The target is small ribosomal subunit protein bS20 from the Terrabacteria group.

Target sequence: MANSKSAEKRIRVSERRRQRNRPFRSSARTLVKKAELAITAGDQGAAEEAVLTATRTLDRVASKGIIHRNNAARRKSRLMKKFNALDVSSVSSSAQA

Starting minibinder sequence: MSAQDRAALLIMARLMVRMGMYTMEDFVRSADRRMRRYGKEYSEEELKEVYLEGRAQVRAARAAQ

Here is the predicted structure of the unmutated complex.
Amino acid sequence: MANSKSAEKRIRVSERRRQRNRPFRSSARTLVKKAELAITAGDQGAAEEAVLTATRTLDRVASKGIIHRNNAARRKSRLMKKFNALDVSSVSSSAQA
Amino acid sequence: MSAQDRAALLIMARLMVRMGMYTMEDFVRSADRRMRRYGKEYSEEELKEVYLEGRAQVRAARAAQ
């Protein structure tokens, strides 16, 4: 039999890390969805803040090694593309600085 | 440039600066393409000015923190 004691330890460490990281991945996915919804709602100011919140979380979870940096970059790029598709007429005429 | 267009592009510029993965040239290209969807053509110089203003605003906000 192969080194089953070392294999069991690696499984327990991997599972504990996976459980610890799950809330961060779930939070990142939720914030990305919120940003997409804010963009679809058409309010550029609200979308800006939602995209930045998602961006900060994506960067944080990537820096912790929870997701790959390429995954984070891809999701940020996709959000920016959606933001750039926003109709400029959707900017509130009474928007404050 | 109209006030409405400038307001929208300024939000876009600040966002692109704050995301930290875009250059001024990326903004100019994207903003030009965005405005052309509405039949509007702004010069490269006008678009660069908006980017520089947005970058200045982000830098000022960071310095105040």
């Amino acid at each position: 039999m192969a080194n089953s004691k070392s294999a069991e330890k690696r499984i327990r460490v991997s599972e504990r890390r996976r459980q610890r990281n799950r809330p961060f991945r779930s939070s990142a996915r939720t914030l990305v969805k919120k940003a997409e919804l804010a963009i679809t709602a058409g309010d550029q100011g609200a979308a800006e803040e939602a995209v930045l919140t998602a961006t900060r979380t994506l960067d944080r979870v990537a820096s912790k090694g929870i997701i790959h940096r390429n995954n984070a970059a891809r999701r940020k790029s996709r959000l920016m593309k959606k933001f750039n598709a926003l109709d400029v007429s959707s900017v509130s005429s009474s928007a404050q600085a | 440039m109209s006030a409405q267009d400038r307001a929208a592009l300024l939000i876009m510029a600040r966002l692109m600066v704050r995301m930290g993965m875009y250059t001024m040239e990326d903004f100019v290209r994207s903003a030009d393409r965005r405005m052309r969807r509405y039949g509007k053509e702004y010069s490269e110089e006008e678009l660069k000015e908006v980017y520089l203003e947005g970058r200045a605003q982000v830098r000022a906000a960071r310095a105040a923190q």

All structures and binding effects described here are computed predictions, and experiments might show something different.

## Variant 1: Q4S

Gln4, early in the binder's first helix, hydrogen bonds to the backbone of target Ser89. Introducing Q4S leaves the predicted affinity about the same. The shorter serine makes no lasting contact with the target, which suggests that the hydrogen bond contributes little. The starting design remains the parent, meaning the best design so far and the one on which the next substitution is made.

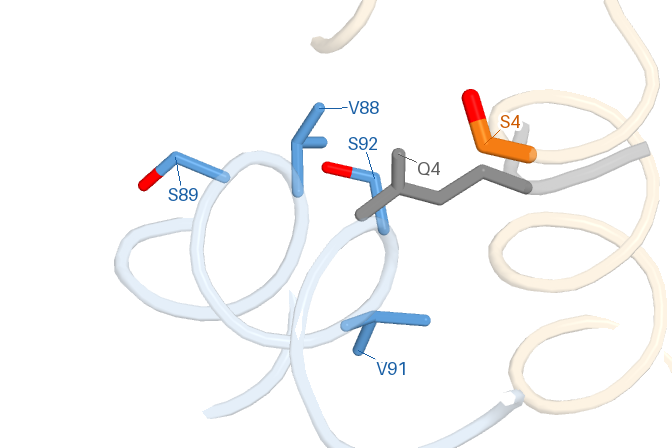
Q4S beside target Val88, Ser89, Val91 and Ser92, with the old side chain in gray, the new one in orange and target residues in blue. Each close-up shows one of several predicted models, with close polar atoms joined by dashes; the discussion ignores those that don't recur across predictions.

## Variant 2: R14Y

Arg14, also in the binder's first helix, only grazes target Glu48. The R14Y form is predicted to grip the target far less tightly. No reliable bound arrangement emerges for it, and so slight an original contact does not explain so large a loss. A positive charge near Glu48 may matter, or the rigid ring may be hard to accommodate. The parent keeps Arg14.

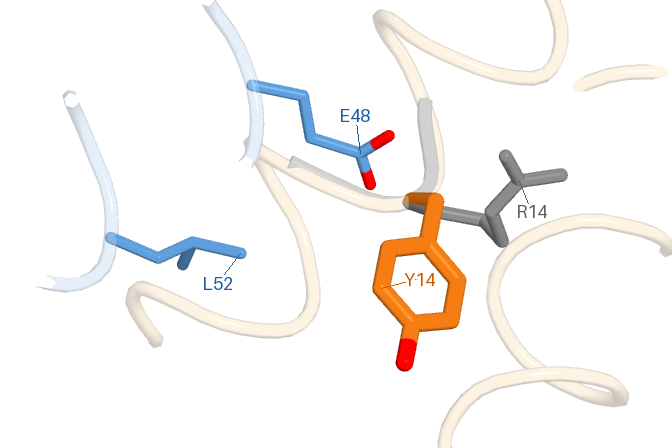
R14Y overlaid on the parent's bound position, with target Glu48 and Leu52.

## Variant 3: A7M

Ala7 in the binder's first helix lies just within reach of target Val91. Under A7M, computed affinity holds roughly steady. The longer methionine does rest against Val91, but this added nonpolar contact seems to be worth little, and the substitution is not carried forward.

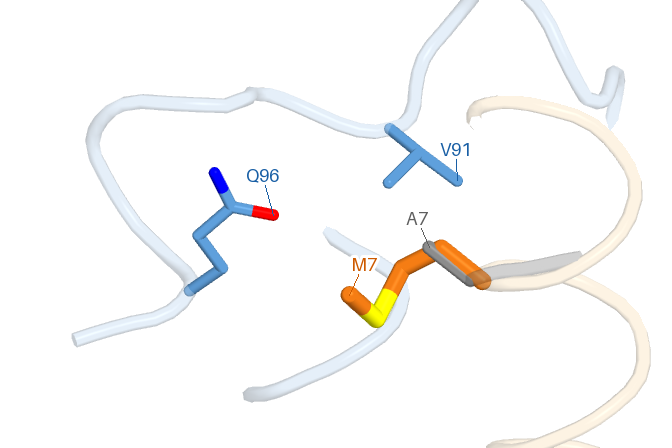
A7M with target Val91 and Gln96.

## Variant 4: Y38F

Tyr38, in the binder's second helix, hydrogen bonds to the backbone of target Leu86 and lies against Asp87 and Val88. Relative to the parent, Y38F is predicted to favor complex formation. Phenylalanine retains the contact with Asp87 and lacks the hydroxyl for the hydrogen bond, so the contacts alone do not account for the gain. One possibility is that the bond did not repay the cost of taking the hydroxyl out of water. The Y38F variant becomes the parent.

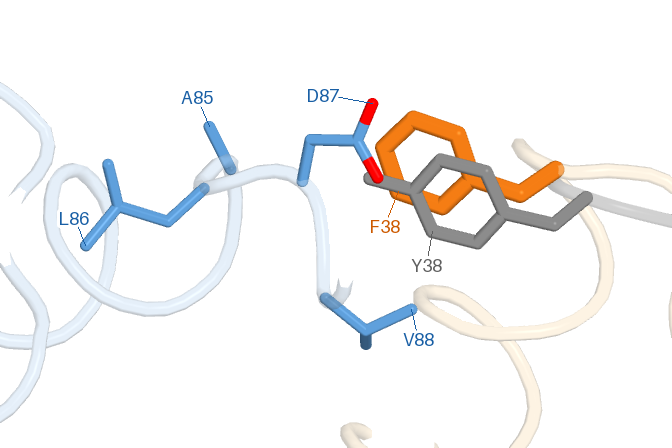
Y38F with target Ala85, Leu86, Asp87 and Val88.

## Variant 5: I11W

In this parent, Ile11 of the first helix sits against target Glu48, Phe83 and Val91. Once I11W is introduced, the modelled interaction weakens sharply, and the binder can no longer be placed on the target with confidence. The likely reason is steric, since a space that suits a compact, branched side chain may have no room for an indole. Ile11 is retained.

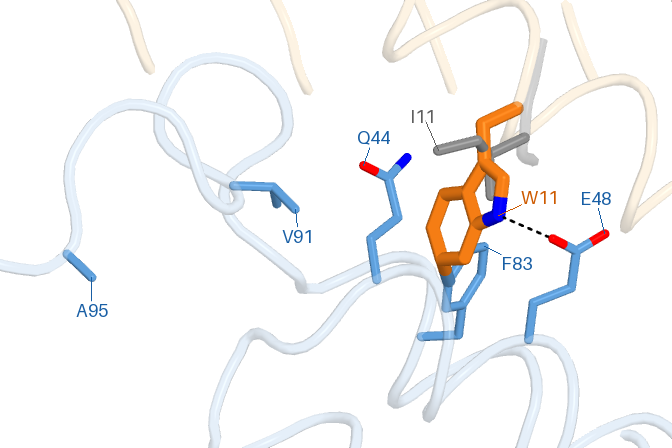
I11W with target Gln44, Glu48, Phe83 and Val91.

## Variant 6: R34L

Arg34, in the binder's second helix, hydrogen bonds to target Gln44 and to the backbone of Leu86 while leaning on Asn84. Introducing R34L greatly lowers the predicted affinity and leaves the geometry of the complex uncertain. Leucine is shorter and its side chain cannot donate hydrogen bonds, so the substitution probably removes a polar anchor for this helix. The parent is unchanged.

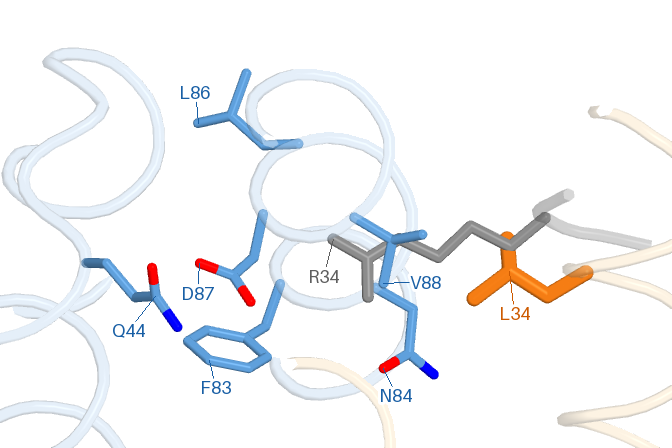
R34L with target Gln44, Asn84, Leu86 and Val88.

## Variant 7: M19F

Met19, at the end of the binder's first helix, contacts target Val51, Lys76 and Met80. The M19F form is expected to hold the target much less tightly, and it yields no dependable model of the complex. Both residues are hydrophobic, which points to shape as the cause: methionine can bend between its neighbors in a way that a flat ring cannot. The substitution is discarded.

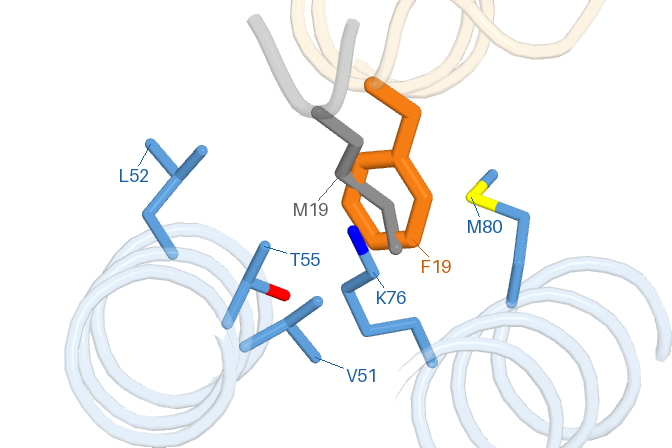
M19F with target Val51, Leu52, Thr55, Lys76 and Met80.

## Variant 8: M19W

The same binder methionine, lying among target Val51, Lys76 and Met80, is next replaced by tryptophan. Under M19W, predicted affinity goes down steeply. Again there is no well-defined complex from which to read contacts. Taken with M19F, the result suggests that the site suits a slender, flexible side chain better than an aromatic one, and Met19 stays.

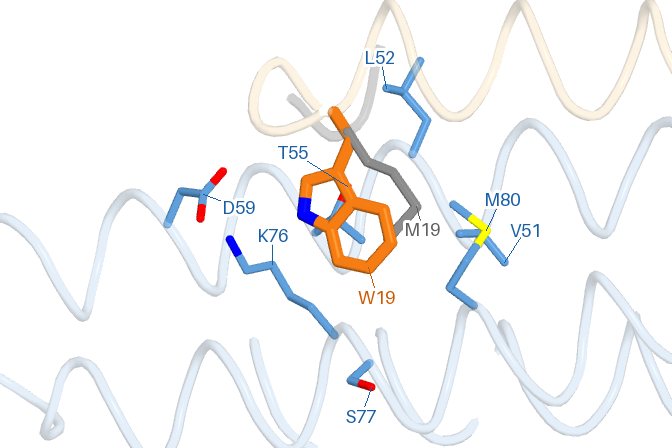
M19W with target Val51, Thr55, Asp59, Lys76 and Met80.

## Variant 9: R18F

Arg18, in the binder's first helix, forms salt bridges with target Glu48 and Glu49 and touches Leu52, while lying near the positive charge of target Arg56. Compared with the parent, R18F appears in the predictions to favor complex formation.

Phe18 gives up the salt bridges and lies across target Leu52, Thr55 and Arg56. Its neighbors adjust as well: binder Met19 gains a backbone hydrogen bond to target Lys76 and loses contact with Val51, while binder Met21 now reaches target Ala73. Relief of the repulsion from Arg56, together with a ring covering Leu52, plausibly outweighs the lost salt bridges. This variant, carrying both R18F and Y38F, becomes the parent.

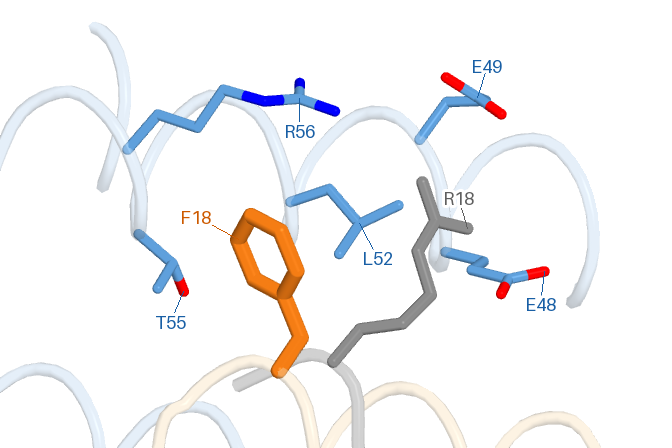
R18F with target Glu48, Glu49, Leu52, Thr55 and Arg56.

## Variant 10: E41Q

Glu41 lies in the loop after the binder's second helix and has no persistent contact with the target. Once E41Q is introduced, the computed interaction is essentially unaltered. Glutamine does not engage the target either, so the charge here seems unimportant to the interface. The parent keeps Glu41.

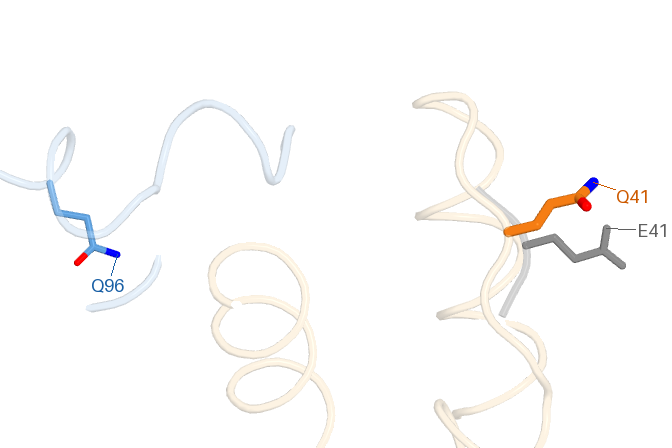
E41Q with target Gln96.

## Variant 11: F18Y

Binder Phe18 rests on target Leu52, Thr55 and Arg56, and tyrosine adds a hydroxyl to its ring. Introducing F18Y keeps the predicted affinity close to that of the parent. Tyr18 touches the same residues, suggesting that the hydroxyl is accommodated without adding anything useful. Phe18 remains in place.

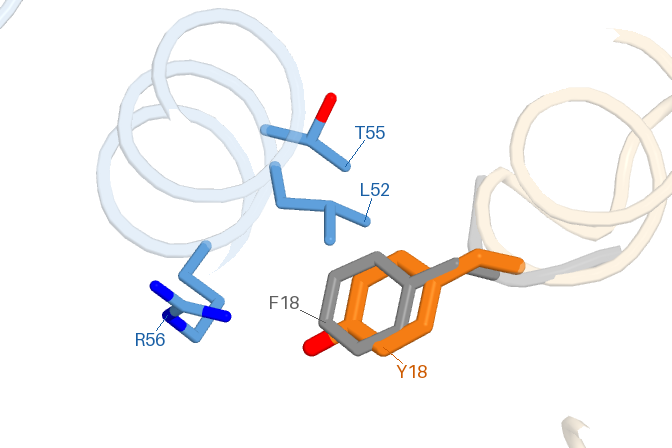
F18Y with target Leu52, Thr55 and Arg56.

## Variant 12: F18H

Histidine puts a smaller, more polar ring where binder Phe18 meets target Leu52, Thr55 and Arg56. The F18H form is modelled to grip the target about as tightly as the parent. His18 touches only Leu52, so the contacts with Thr55 and Arg56 appear dispensable. Phenylalanine, tyrosine and histidine all offer Leu52 a neutral or mostly neutral ring, which may be what sets them apart from arginine. The substitution is not adopted.

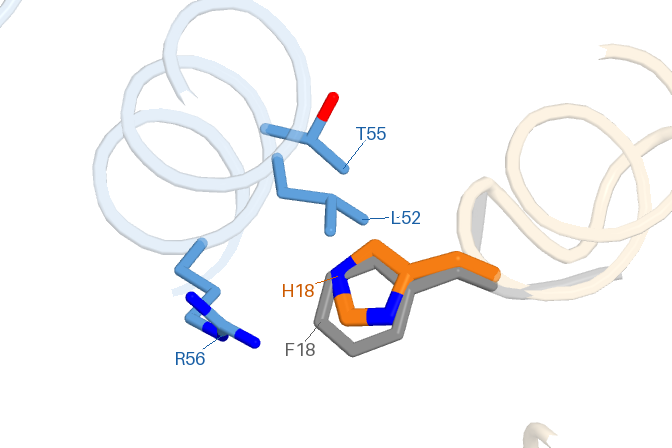
F18H with target Leu52, Thr55 and Arg56.

## Variant 13: L15S

Leu15, in the binder's first helix, is surrounded by target Glu48, Val51, Leu52, Met80 and Phe83. Under L15S, computed affinity falls drastically, and no convincing bound structure is found. A small, polar serine would leave this largely hydrophobic pocket unfilled, probably depriving the interface of its central contact. The parent retains Leu15.

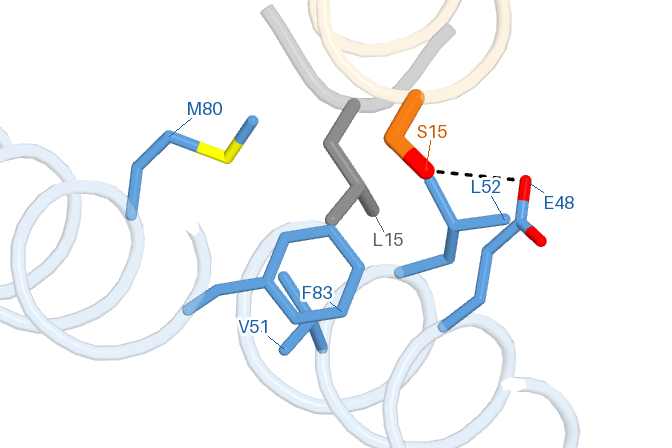
L15S with target Glu48, Val51, Leu52, Met80 and Phe83.

## Variant 14: F38L

In the current parent, Phe38 of the second helix contacts target Asp87 and Val88. Relative to that design, F38L is predicted to leave complex formation largely unaffected. Leucine preserves both contacts, so an aromatic ring seems unnecessary. Together with Y38F, this suggests a preference for a wholly nonpolar side chain of moderate to large size. Phe38 is kept.

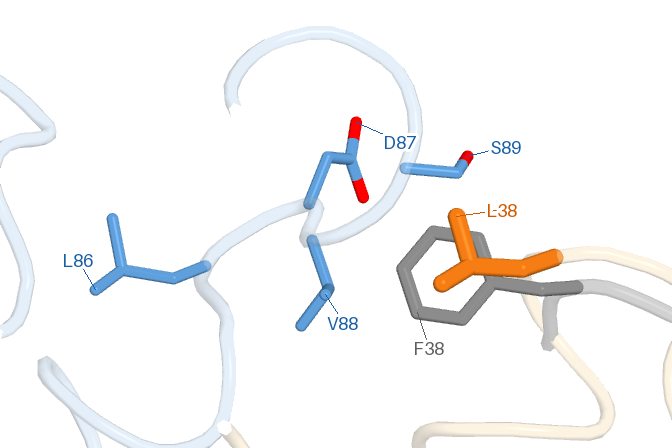
F38L with target Leu86, Asp87, Val88 and Ser89.

## Variant 15: R14Y

R14Y is now made in the parent carrying Phe18 and Phe38, where binder Arg14 forms a salt bridge with target Glu48. Once it is introduced, the predicted interaction weakens. Tyr14 settles against target Leu52, the salt bridge disappears, and binder Leu15 loses its own contact with Glu48. The setback is smaller than in the starting design, but both results are consistent with a preference for a flexible, positive side chain near Glu48. Arg14 stays.

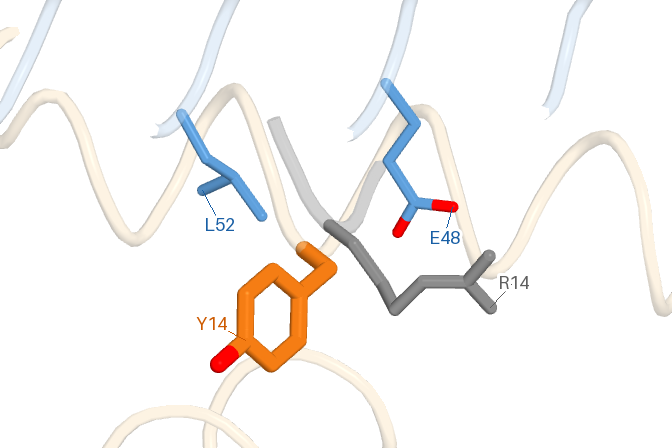
R14Y with target Glu48 and Leu52.

## Variant 16: L15W

Tryptophan replaces binder Leu15 in the pocket lined by target Glu48, Val51, Leu52, Met80 and Phe83. The L15W form is predicted to hold the target far more loosely, with no trustworthy placement of the binder. The indole is probably too bulky for the pocket. Since serine also fares badly, the position seems to need both nonpolar character and a size near that of leucine. The parent is unchanged.

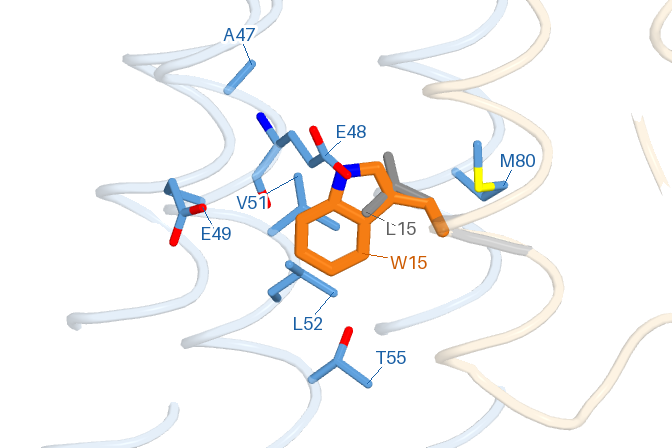
L15W overlaid on the parent's bound position, with target Glu48, Val51, Leu52, Thr55 and Met80.

## Variant 17: E41T

Binder Glu41, the loop residue without a stable partner on the target, is changed to threonine. Under E41T, expected affinity stays about level. Like glutamine, threonine forms no lasting contact, supporting the view that this position lies outside the interface. It is not carried forward.

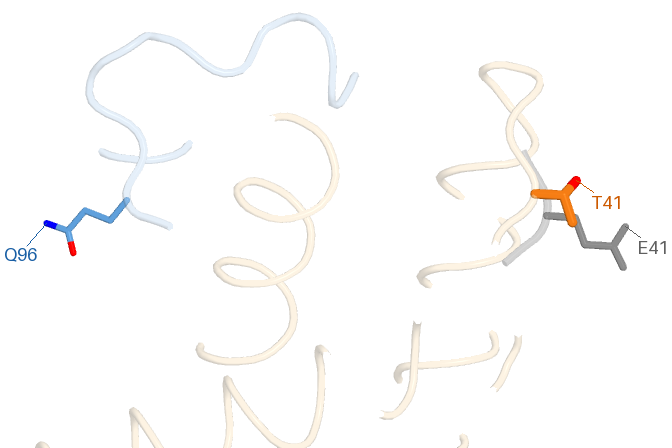
E41T with target Gln96.

## The resulting design

The best design overall carries R18F and Y38F, and its predicted binding is far better than that of the starting design, with a confidently modelled interface.

Final sequence: MSAQDRAALLIMARLMVFMGMYTMEDFVRSADRRMRRFGKEYSEEELKEVYLEGRAQVRAARAAQ

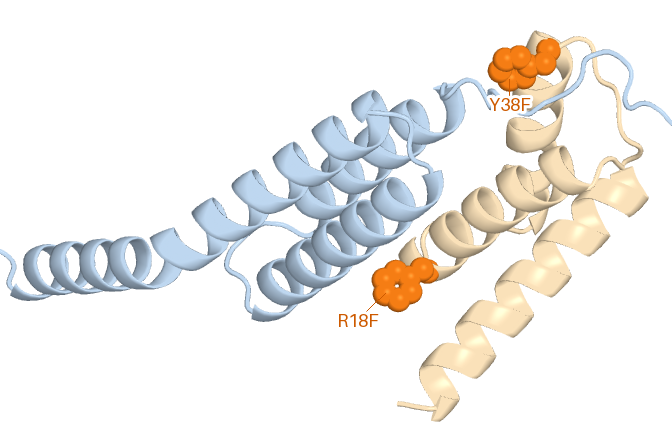
The whole final complex, with the target in pale blue, the binder in pale orange and the substituted side chains Phe18 and Phe38 as orange spheres.

## What the predictions favor

The predictions favor a binder whose first helix lays closely fitting nonpolar side chains against the target's helices. Binder Leu15 is central, among target Val51, Leu52, Met80 and Phe83, and it is flanked by binder Ile11 and Met19. These positions appear to need medium-sized, nonaromatic residues: tryptophan at any of them, phenylalanine at 19 and serine at 15 all bring large predicted losses. Binder Ala8, Met12, Met16, Met21 and Tyr22 extend the contact surface, although no variant tests them.

Around this core, the preferred charge depends on the neighboring target residues. Arginine is favored over tyrosine at binder position 14, beside target Glu48, and over leucine at 34, where in the final design it hydrogen bonds to the backbone of target Asn84, as does binder Arg37. At position 18, close to target Arg56, arginine is better replaced by a ring that covers Leu52, with phenylalanine, tyrosine and histidine about equivalent. Position 38 favors phenylalanine or leucine against target Asp87 and Val88, whereas the substitutions tried at 4, 7 and 41 make little difference. The changes most worth avoiding, according to the predictions, are those that crowd or hollow out the nonpolar core or remove the binder's arginines at 14 and 34.